# Pairing a minibinder with an anti-sigma regulatory factor

An exposed β-strand offers backbone hydrogen bonds to almost any partner strand, but the partner's side chains must also fit the surrounding mix of hydrophobic and charged groups. That is the problem posed by this target, an anti-sigma regulatory factor (Ser/Thr protein kinase). Nothing here is measured in a lab: structures and outcomes alike are computed.

Target sequence: MLYGSYPQPPLGAGHLSVEYEPRPAAVGEARAAVRRQLEGWGLADLDDLVDMAERLVSDLASNALRQAATRFRLTLSAAHGILRCEVRDGVGKTVWFELGTCRCAPGLVVGGSFRGAD

Starting minibinder, 74 residues: QRRRRRRRIIIFVAHNFARENGREKEEEEEERRRRIFLVRIRIRDEREGVEIEAIFLVVNAAAARAALRIFLNQ

Predicted starting complex, target first:
Amino acid sequence: MLYGSYPQPPLGAGHLSVEYEPRPAAVGEARAAVRRQLEGWGLADLDDLVDMAERLVSDLASNALRQAATRFRLTLSAAHGILRCEVRDGVGKTVWFELGTCRCAPGLVVGGSFRGAD
Amino acid sequence: QRRRRRRRIIIFVAHNFARENGREKEEEEEERRRRIFLVRIRIRDEREGVEIEAIFLVVNAAAARAALRIFLNQ
């Protein structure tokens, strides 16, 4: 069984990368951009994922504004069943999160588990 | 770009969601509602040469947000 349905190019049309001015409005804009990108990927029906991603992005963007007050870059990509979001500010600090659903057995899965429900 | 010098992996588990044997009916309904999400969070600060990482297992967005905020306040 092959693993992962996103053979990844990481990127290209399936990749969001956008830079924001360090203003409060950028937080809402970042949330909206993430939602639009998830819709473009056909993931909008995954309500828990979308909600989680939006809230985490809001917190990341707010953190960037608070810490550096510089332009910051939001990057969103999805590959191998994992959603990755990154916020990089203008002083070299980067915060990422990656979201994955565990479709393995209910116990905590560790080690080599890229073979979950695939 | 992944040449990080200091890595720390912290795993917070909302304590073992492994089911006890035999808690039935009600657990089946709740299990459907308790999907587990893996949230991996990293901070990299190039100016200080620091990279910190944490892994959280969460059941909903509120838990994920709480975990992120705890991590960011480290």
């Amino acid at each position: 069984m092959l693993y992962g349905s996103y053979p990844q190019p990481p990127l290209g049309a399936g990749h969001l990368s956008v830079e924001y001015e360090p203003r409060p409005a950028a937080v809402g804009e970042a949330r909206a951009a993430v939602r639009r990108q998830l819709e473009g990927w056909g993931l909008a029906d995954l309500d828990d994922l979308v909600d989680m991603a939006e809230r985490l992005v809001s917190d990341l963007a707010s953190n960037a504004l608070r810490q550096a007050a510089t332009r910051f870059r939001l990057t969103l990509s999805a590959a191998h069943g994992i959603l990755r979001c990154e916020v990089r500010d203008g002083v070299g600090k980067t915060v990422w999160f990656e979201l994955g659903t565990c479709r393995c057995a209910p116990g905590l899965v560790v080690g080599g588990s890229f073979r979950g429900a695939d | 770009q992944r040449r990080r010098r200091r890595r720390r992996i912290i795993i917070f588990v909302a304590h073992n969601f492994a089911r006890e044997n035999g808690r039935e009916k009600e657990e089946e309904e709740e299990e459907r509602r308790r999907r587990i999400f893996l949230v991996r969070i990293r901070i990299r600060d190039e100016r200080e040469g620091v990279e910190i990482e944490a892994i959280f297992l969460v059941v909903n967005a509120a838990a994920a947000r709480a975990a992120l905020r705890i991590f960011l306040n480290q």

The binder's second strand and the following loop pair with the target's backbone from Gly92 to Cys102. Its second helix lies against the target helix bearing Met52, Leu56, Asp59 and Leu60. Each step mutates the template, meaning the best binder so far, and only an improvement is carried forward.

## Step 1: Arg42→Gly

Is Arg42→Gly likely to hurt the interaction with the target?

Prediction: No, it should help greatly. Arg42, on the pairing strand, rests against target Trp96 and hydrogen-bonds to its backbone. Glycine keeps that bond, while binder Arg40 and Glu53 now reach the tryptophan and binder Ile43 meets target Lys93. Removing the side chain plausibly lets its neighbours settle around the bulky ring. This design becomes the template.

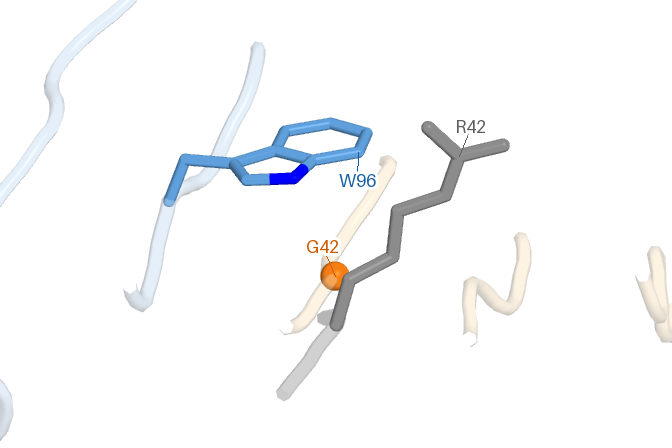
Arg42→Gly beside target Trp96, with the old side chain gray, the new residue orange and the target blue. In every panel, a dashed line is a polar contact in that particular model; the description keeps to bonds found in a majority of the models.

## Step 2: Ala64→Ser

Should Ala64→Ser be avoided?

Prediction: Yes, modelled binding drops. From the second helix, Ala64 touches target Met52 and Leu56, whereas serine keeps only the leucine contact. A hydroxyl probably suits this hydrophobic spot poorly, so alanine stays.

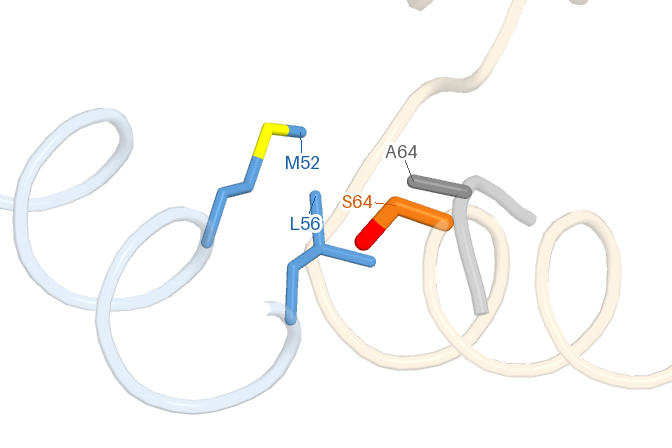
Ala64→Ser with target Met52 and Leu56.

## Step 3: Leu68→Trp

Is Leu68→Trp a help, a hindrance, or neither?

Prediction: A large hindrance. Leu68, one helical turn further on, lies against target Leu56, Asp59 and Leu60. Tryptophan keeps these partners and adds target Val95, and binder Arg69 gains a salt bridge to target Asp59. The contacts alone do not explain the loss, though the ring may be too bulky between the helices. Leucine stays.

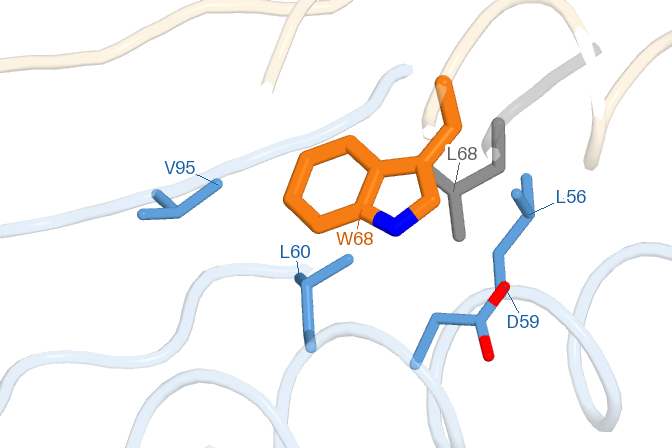
Leu68→Trp among target Leu56, Asp59, Leu60 and Val95.

## Step 4: Ile36→Arg + Val39→Lys

Would these two strand mutations harm the interaction?

Prediction: Yes, severely. In the template, Ile36 makes a backbone hydrogen bond with target Cys102, and Val39 touches target Leu99. The variant cannot be placed reliably, so its contacts are unknown. Burying a lysine's charge beside a leucine could be costly, but this step cannot separate the mutations. Neither is kept.

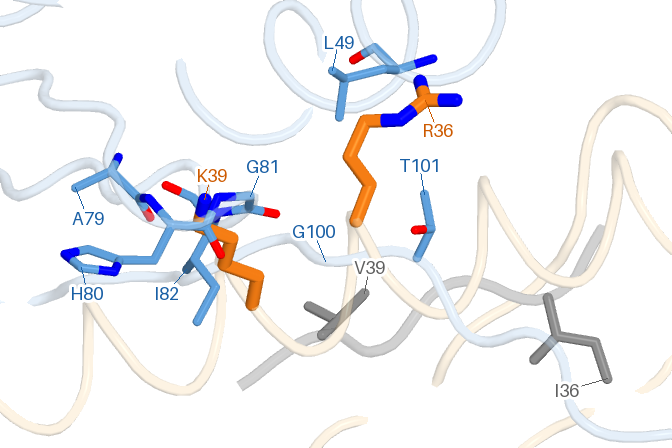
Ile36→Arg + Val39→Lys laid onto the template's pose, near target Leu49, Ile82, Gly100 and Thr101.

## Step 5: Leu38→Ile + Arg40→Val

Is this pair on the pairing strand one to avoid?

Prediction: Yes, binding is expected to weaken. The backbone bonds to target Gly100 and Glu98 survive, and Ile38 adds contact with target Cys102. Val40 still touches target Trp96 but loses arginine's packing and salt bridge with Glu98. That loss is a plausible cause, although it is not isolated. The template stands.

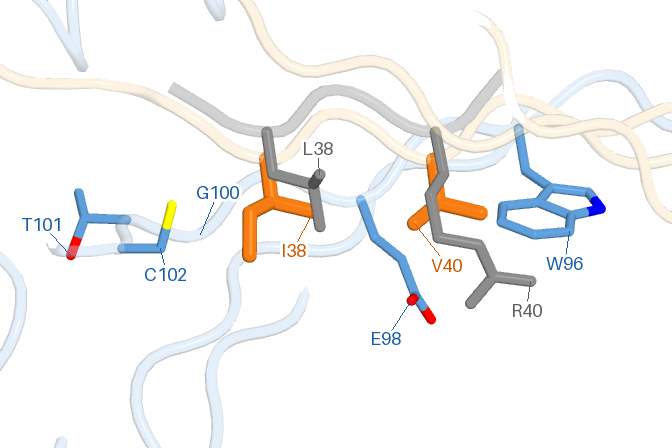
Leu38→Ile + Arg40→Val opposite target Trp96, Glu98, Gly100 and Cys102.

## Step 6: Arg47→Phe

What is the verdict on Arg47→Phe: help, hindrance, or neither?

Prediction: Neither, really. Loop residue Arg47 leans on target Val91, while phenylalanine finds no lasting partner. Binder Glu46 gains contact with target Gly92. The arginine's contact appears dispensable, but with no gain the template is unchanged.

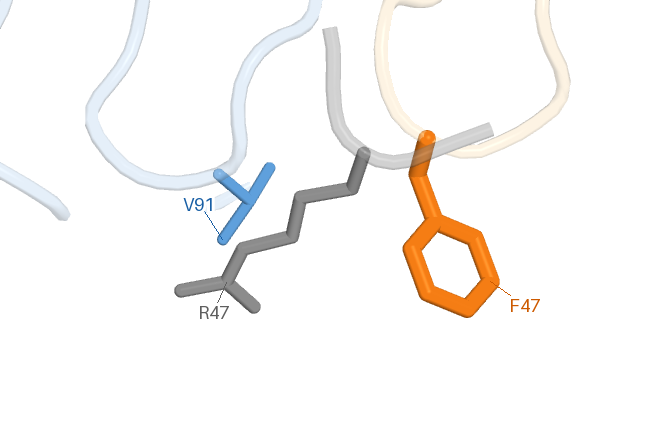
Arg47→Phe near target Val91.

## Step 7: Asp45→Glu

Is Asp45→Glu likely to weaken the interaction?

Prediction: No, it probably stays the same. At the end of the pairing strand, Asp45 only grazes target Gly92 and Lys93. The longer glutamate rests against that lysine, evidently to little effect, and is not adopted.

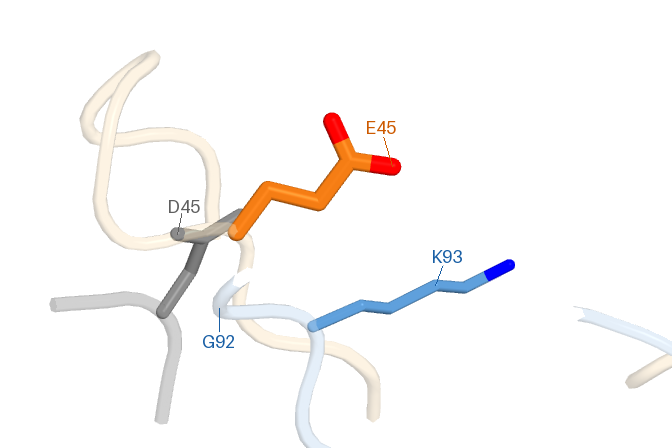
Asp45→Glu beside target Gly92 and Lys93.

## Step 8: Gly42→His

Should a designer avoid Gly42→His?

Prediction: Yes, computed binding falls sharply. Histidine keeps the backbone bond and puts a side chain back against target Trp96. The binder shifts, its Glu53 leaving Trp96 and its Ile43 leaving target Lys93. A new salt bridge from binder Arg69 to target Asp59 does not compensate. This partly reverses step 1, suggesting that the tryptophan needs room. Glycine stays.

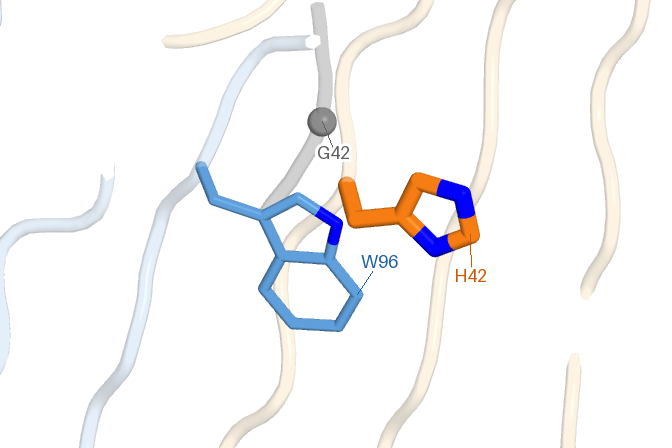
Gly42→His beside target Trp96.

## Step 9: Val13→Lys

Does Val13→Lys help, hinder, or do neither?

Prediction: Neither. Val13, on the first strand, just brushes target Val110, and lysine has no stable contact, so its charge can probably remain in water. Binder Glu46 picks up contact with target Gly92. The template keeps valine.

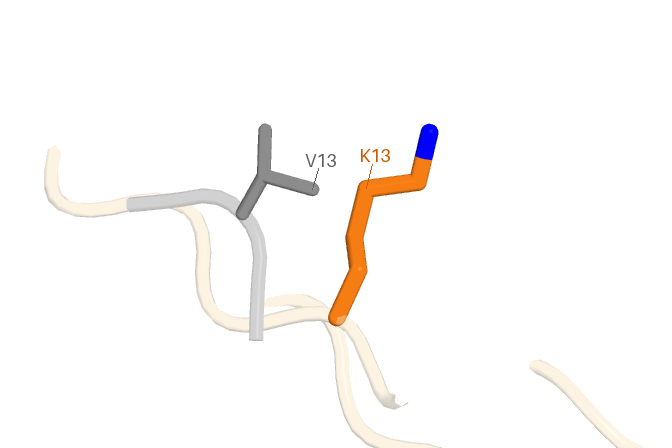
Val13→Lys, with the old binder laid onto the new pose and no target residue close enough to draw.

## Step 10: Leu38→Tyr + Gly42→His

Are these two aromatic residues likely to hurt the interaction?

Prediction: Yes, badly. Tyr38 keeps the backbone bond to target Gly100 and adds packing there and on target Ile82. His42 again meets target Trp96, and the binder shifts. Its Ile43, Glu53 and Leu68 lose target Lys93, Trp96 and Asp59, respectively, although its Glu46 and Arg69 gain contacts. Histidine alone does large damage in step 8, so tyrosine need not be at fault. Both are dropped.

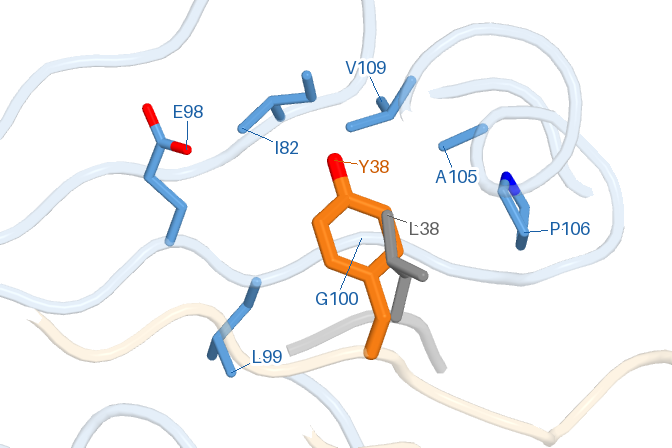
Leu38→Tyr with nearby target residues, including Ile82 and Gly100.

## Step 11: Gly42→Asp + Glu46→Asp

Should these two aspartates be avoided?

Prediction: As a pair, yes: modelled binding is far weaker. Asp46 preserves the loop's salt bridge to target Arg88 and backbone bond to target Gly92, adding packing on the latter. Asp42 lies against target Trp96, which gains binder Arg44 but loses binder Arg40 and Glu53. Binder Ile43 also leaves target Lys93. The pattern points to position 42 without proving it, and the template stands.

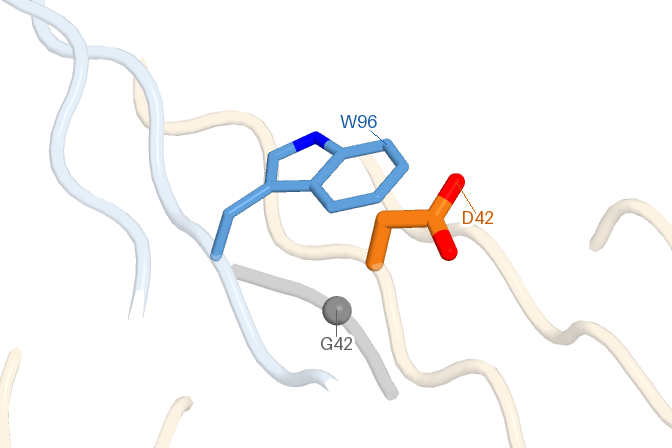
Gly42→Asp beside target Trp96.

## Step 12: Val39→Leu + Ile41→Val

Are these strand mutations a help, a hindrance, or neither?

Prediction: A help. Val39 touches target Leu99, and the longer leucine reaches target Phe97 as well. Ile41 only skims target Trp96 and Phe97, whereas the smaller valine sits against Phe97. Redistributing hydrophobic bulk seems to improve the fit around this ring, though neither mutation can be credited alone. Both enter the template, alongside Gly42.

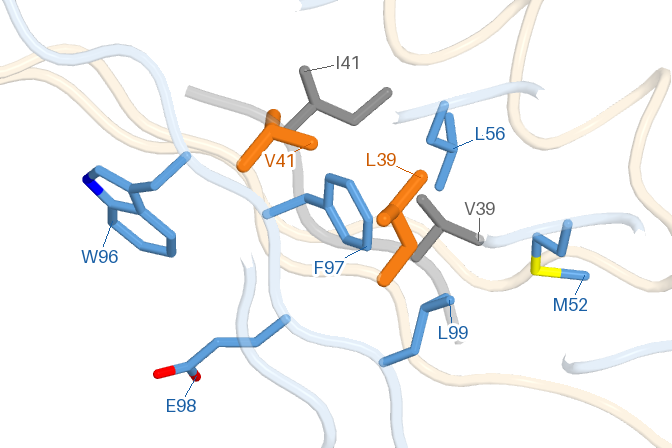
Val39→Leu + Ile41→Val with target Met52, Leu56, Trp96, Phe97 and Leu99.

## Step 13: Arg65→Ala

Would Arg65→Ala damage the interaction?

Prediction: No, it should change little. On the second helix, Arg65 forms a salt bridge with target Asp59 but also lies against the like-charged target Arg55. Alanine hardly reaches either, so an attraction and a repulsion may vanish together. Binder Ala61 and Arg69 gain contact with target Arg55 and Asp59, respectively. The template keeps arginine.

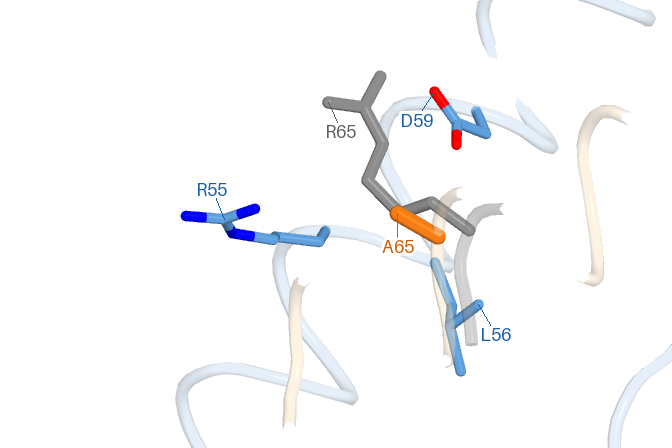
Arg65→Ala facing target Arg55, Leu56 and Asp59.

## Step 14: Glu20→Arg + Ile43→Met

Is there reason to avoid this combination?

Prediction: Not necessarily; it is expected to be neutral. Binder loop position 20 has no persistent target contact with either charge. On the pairing strand, methionine touches target Lys93 and Val95 just as isoleucine does. The binder shifts without benefit, and neither mutation is kept.

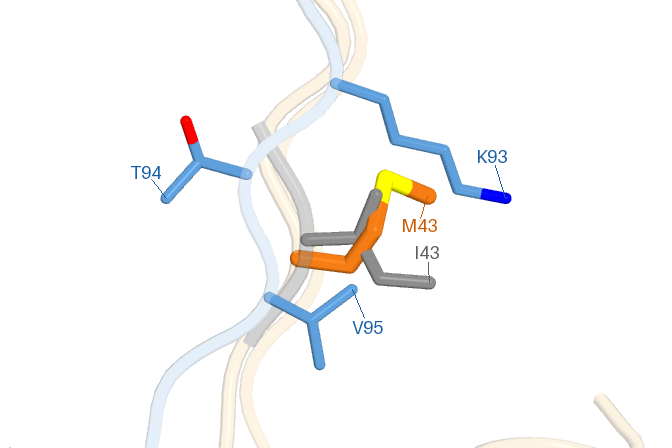
Ile43→Met opposite target Lys93, Thr94 and Val95.

## Step 15: Ile43→Met

On its own, is Ile43→Met a help, a hindrance, or neither?

Prediction: Neither, really. Contact with target Lys93 and Val95 persists, suggesting that either hydrophobic side chain serves. Elsewhere, binder Arg35 forms a salt bridge with target Asp48, binder Glu46 meets target Gly92, and binder Arg40 nears the like-charged target Arg84. Isoleucine stays.

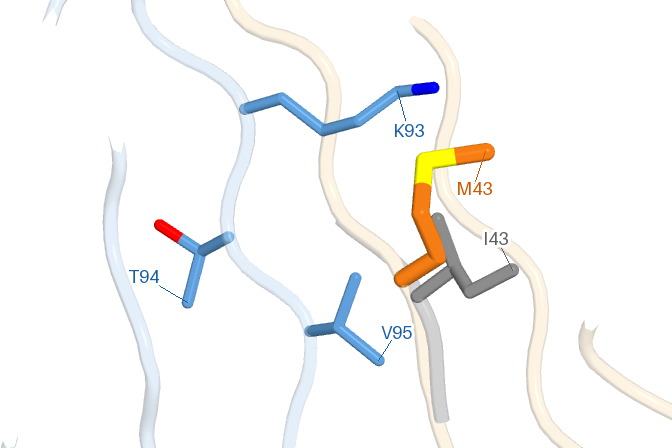
Ile43→Met with target Lys93, Thr94 and Val95.

## Step 16: Ile36→Arg + Leu57→Ile

Is this pair likely to hurt the interaction?

Prediction: No, it probably holds steady. Arg36 keeps the backbone bond to target Cys102 but loses isoleucine's contact with target Cys104. On the third strand, Ile57 grazes target Val109, where leucine has no regular partner. The binder shifts, its Phe37 losing target Leu49 and its Arg47 bonding to the backbone of target Val91. Neither mutation is kept. Tolerance of Arg36 casts suspicion on Lys39 in step 4, although the templates differ.

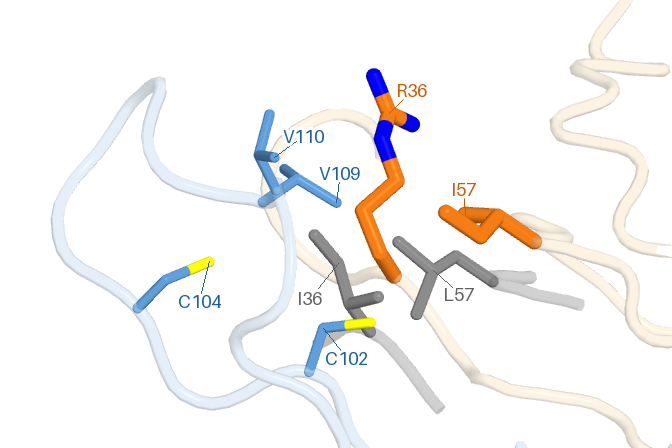
Ile36→Arg + Leu57→Ile near target Cys102, Cys104, Val109 and Val110.

## Step 17: Asn60→Thr + Ala61→Pro

Should these neighbouring mutations be avoided?

Prediction: Not necessarily; computed binding is about the same. Either residue at loop position 60 only brushes target Met52. Pro61 keeps alanine's contacts with target Asp51 and Met52 and adds target Asp48 and Arg55, while binder Arg69 meets target Asp59. Proline is probably tolerated because the helix starts here. The template is unchanged.

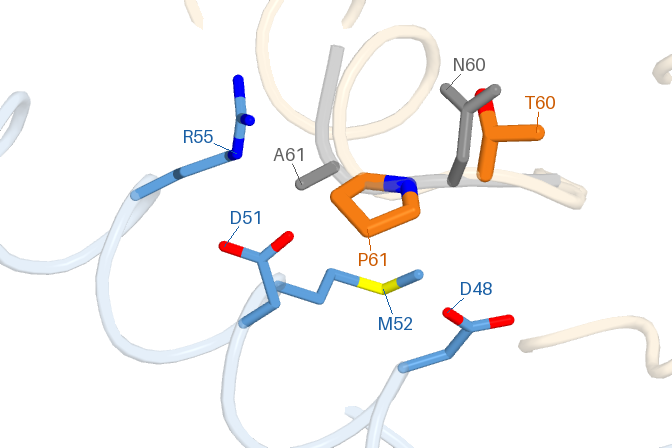
Asn60→Thr + Ala61→Pro beside target Asp48, Asp51, Met52 and Arg55.

## Step 18: Val13→Asn + Gly42→Leu

What is the verdict on this pair: help, hindrance, or neither?

Prediction: A large hindrance. Val13 rests on target Val110 in this template, while asparagine merely skims target Phe114. Leu42 presses on target Trp96 and the binder shifts, its Phe37, Ile43 and Glu53 losing target Leu49, Lys93 and Trp96, respectively. Leucine is not tested alone, but the recurring losses suggest that bulk at position 42 matters whatever its chemistry. Both are dropped.

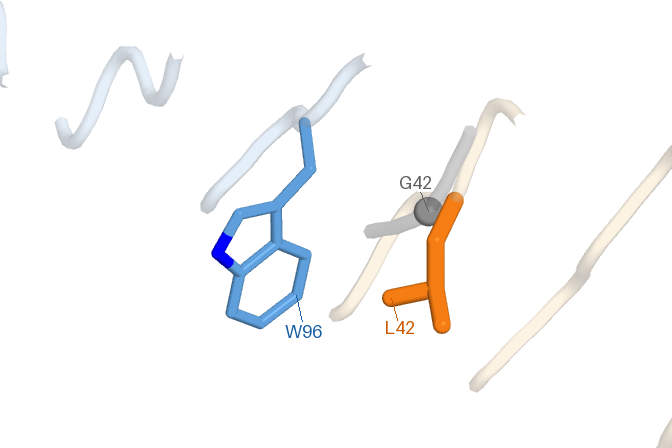
Gly42→Leu beside target Trp96.

## Arg42→Gly + Val39→Leu + Ile41→Val

The best design carries these mutations from steps 1 and 12 and is predicted to bind far better than the start.

Final sequence: QRRRRRRRIIIFVAHNFARENGREKEEEEEERRRRIFLLRVGIRDEREGVEIEAIFLVVNAAAARAALRIFLNQ

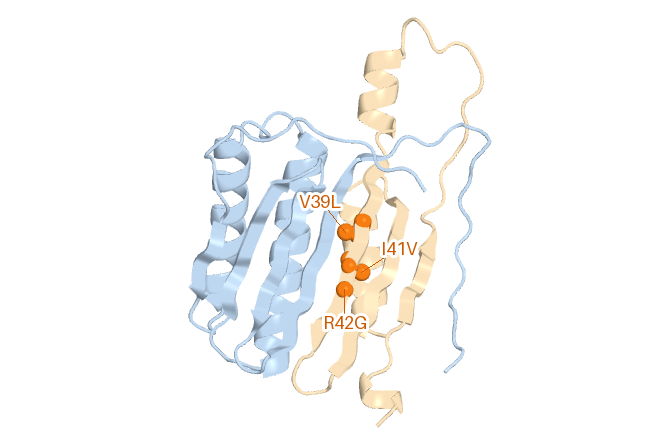
The whole final complex, with the target pale blue, the binder pale orange and the side chains that differ from the start as orange spheres.

The predictions favor a binder strand that pairs with the target's backbone through positions 36, 38, 40, 42 and 44, continued by Glu46 in the loop. The clearest preference is glycine at 42, which appears to let binder Arg40 and Glu53 gather around target Trp96. Hydrophobic side chains suit the strand's other face: Phe37, Leu39 and Val41 together against target Phe97, and isoleucine or methionine at 43. Binder Arg40, Arg44 and Glu46 meet opposite charges at target Glu98, Glu86 and Arg88, though none of these bridges is tested alone.

On the binder's helix, the predictions favor a small nonpolar alanine at 64 and a medium-sized leucine at 68. Binder positions 13, 20, 45, 47, 57, 60, 61 and 65 each tolerate a substitution without gain, as does the side chain at 36. The predictions argue against a side chain at 42, serine at 64, tryptophan at 68 and, less certainly, a charge at 39 or the loss of Arg40.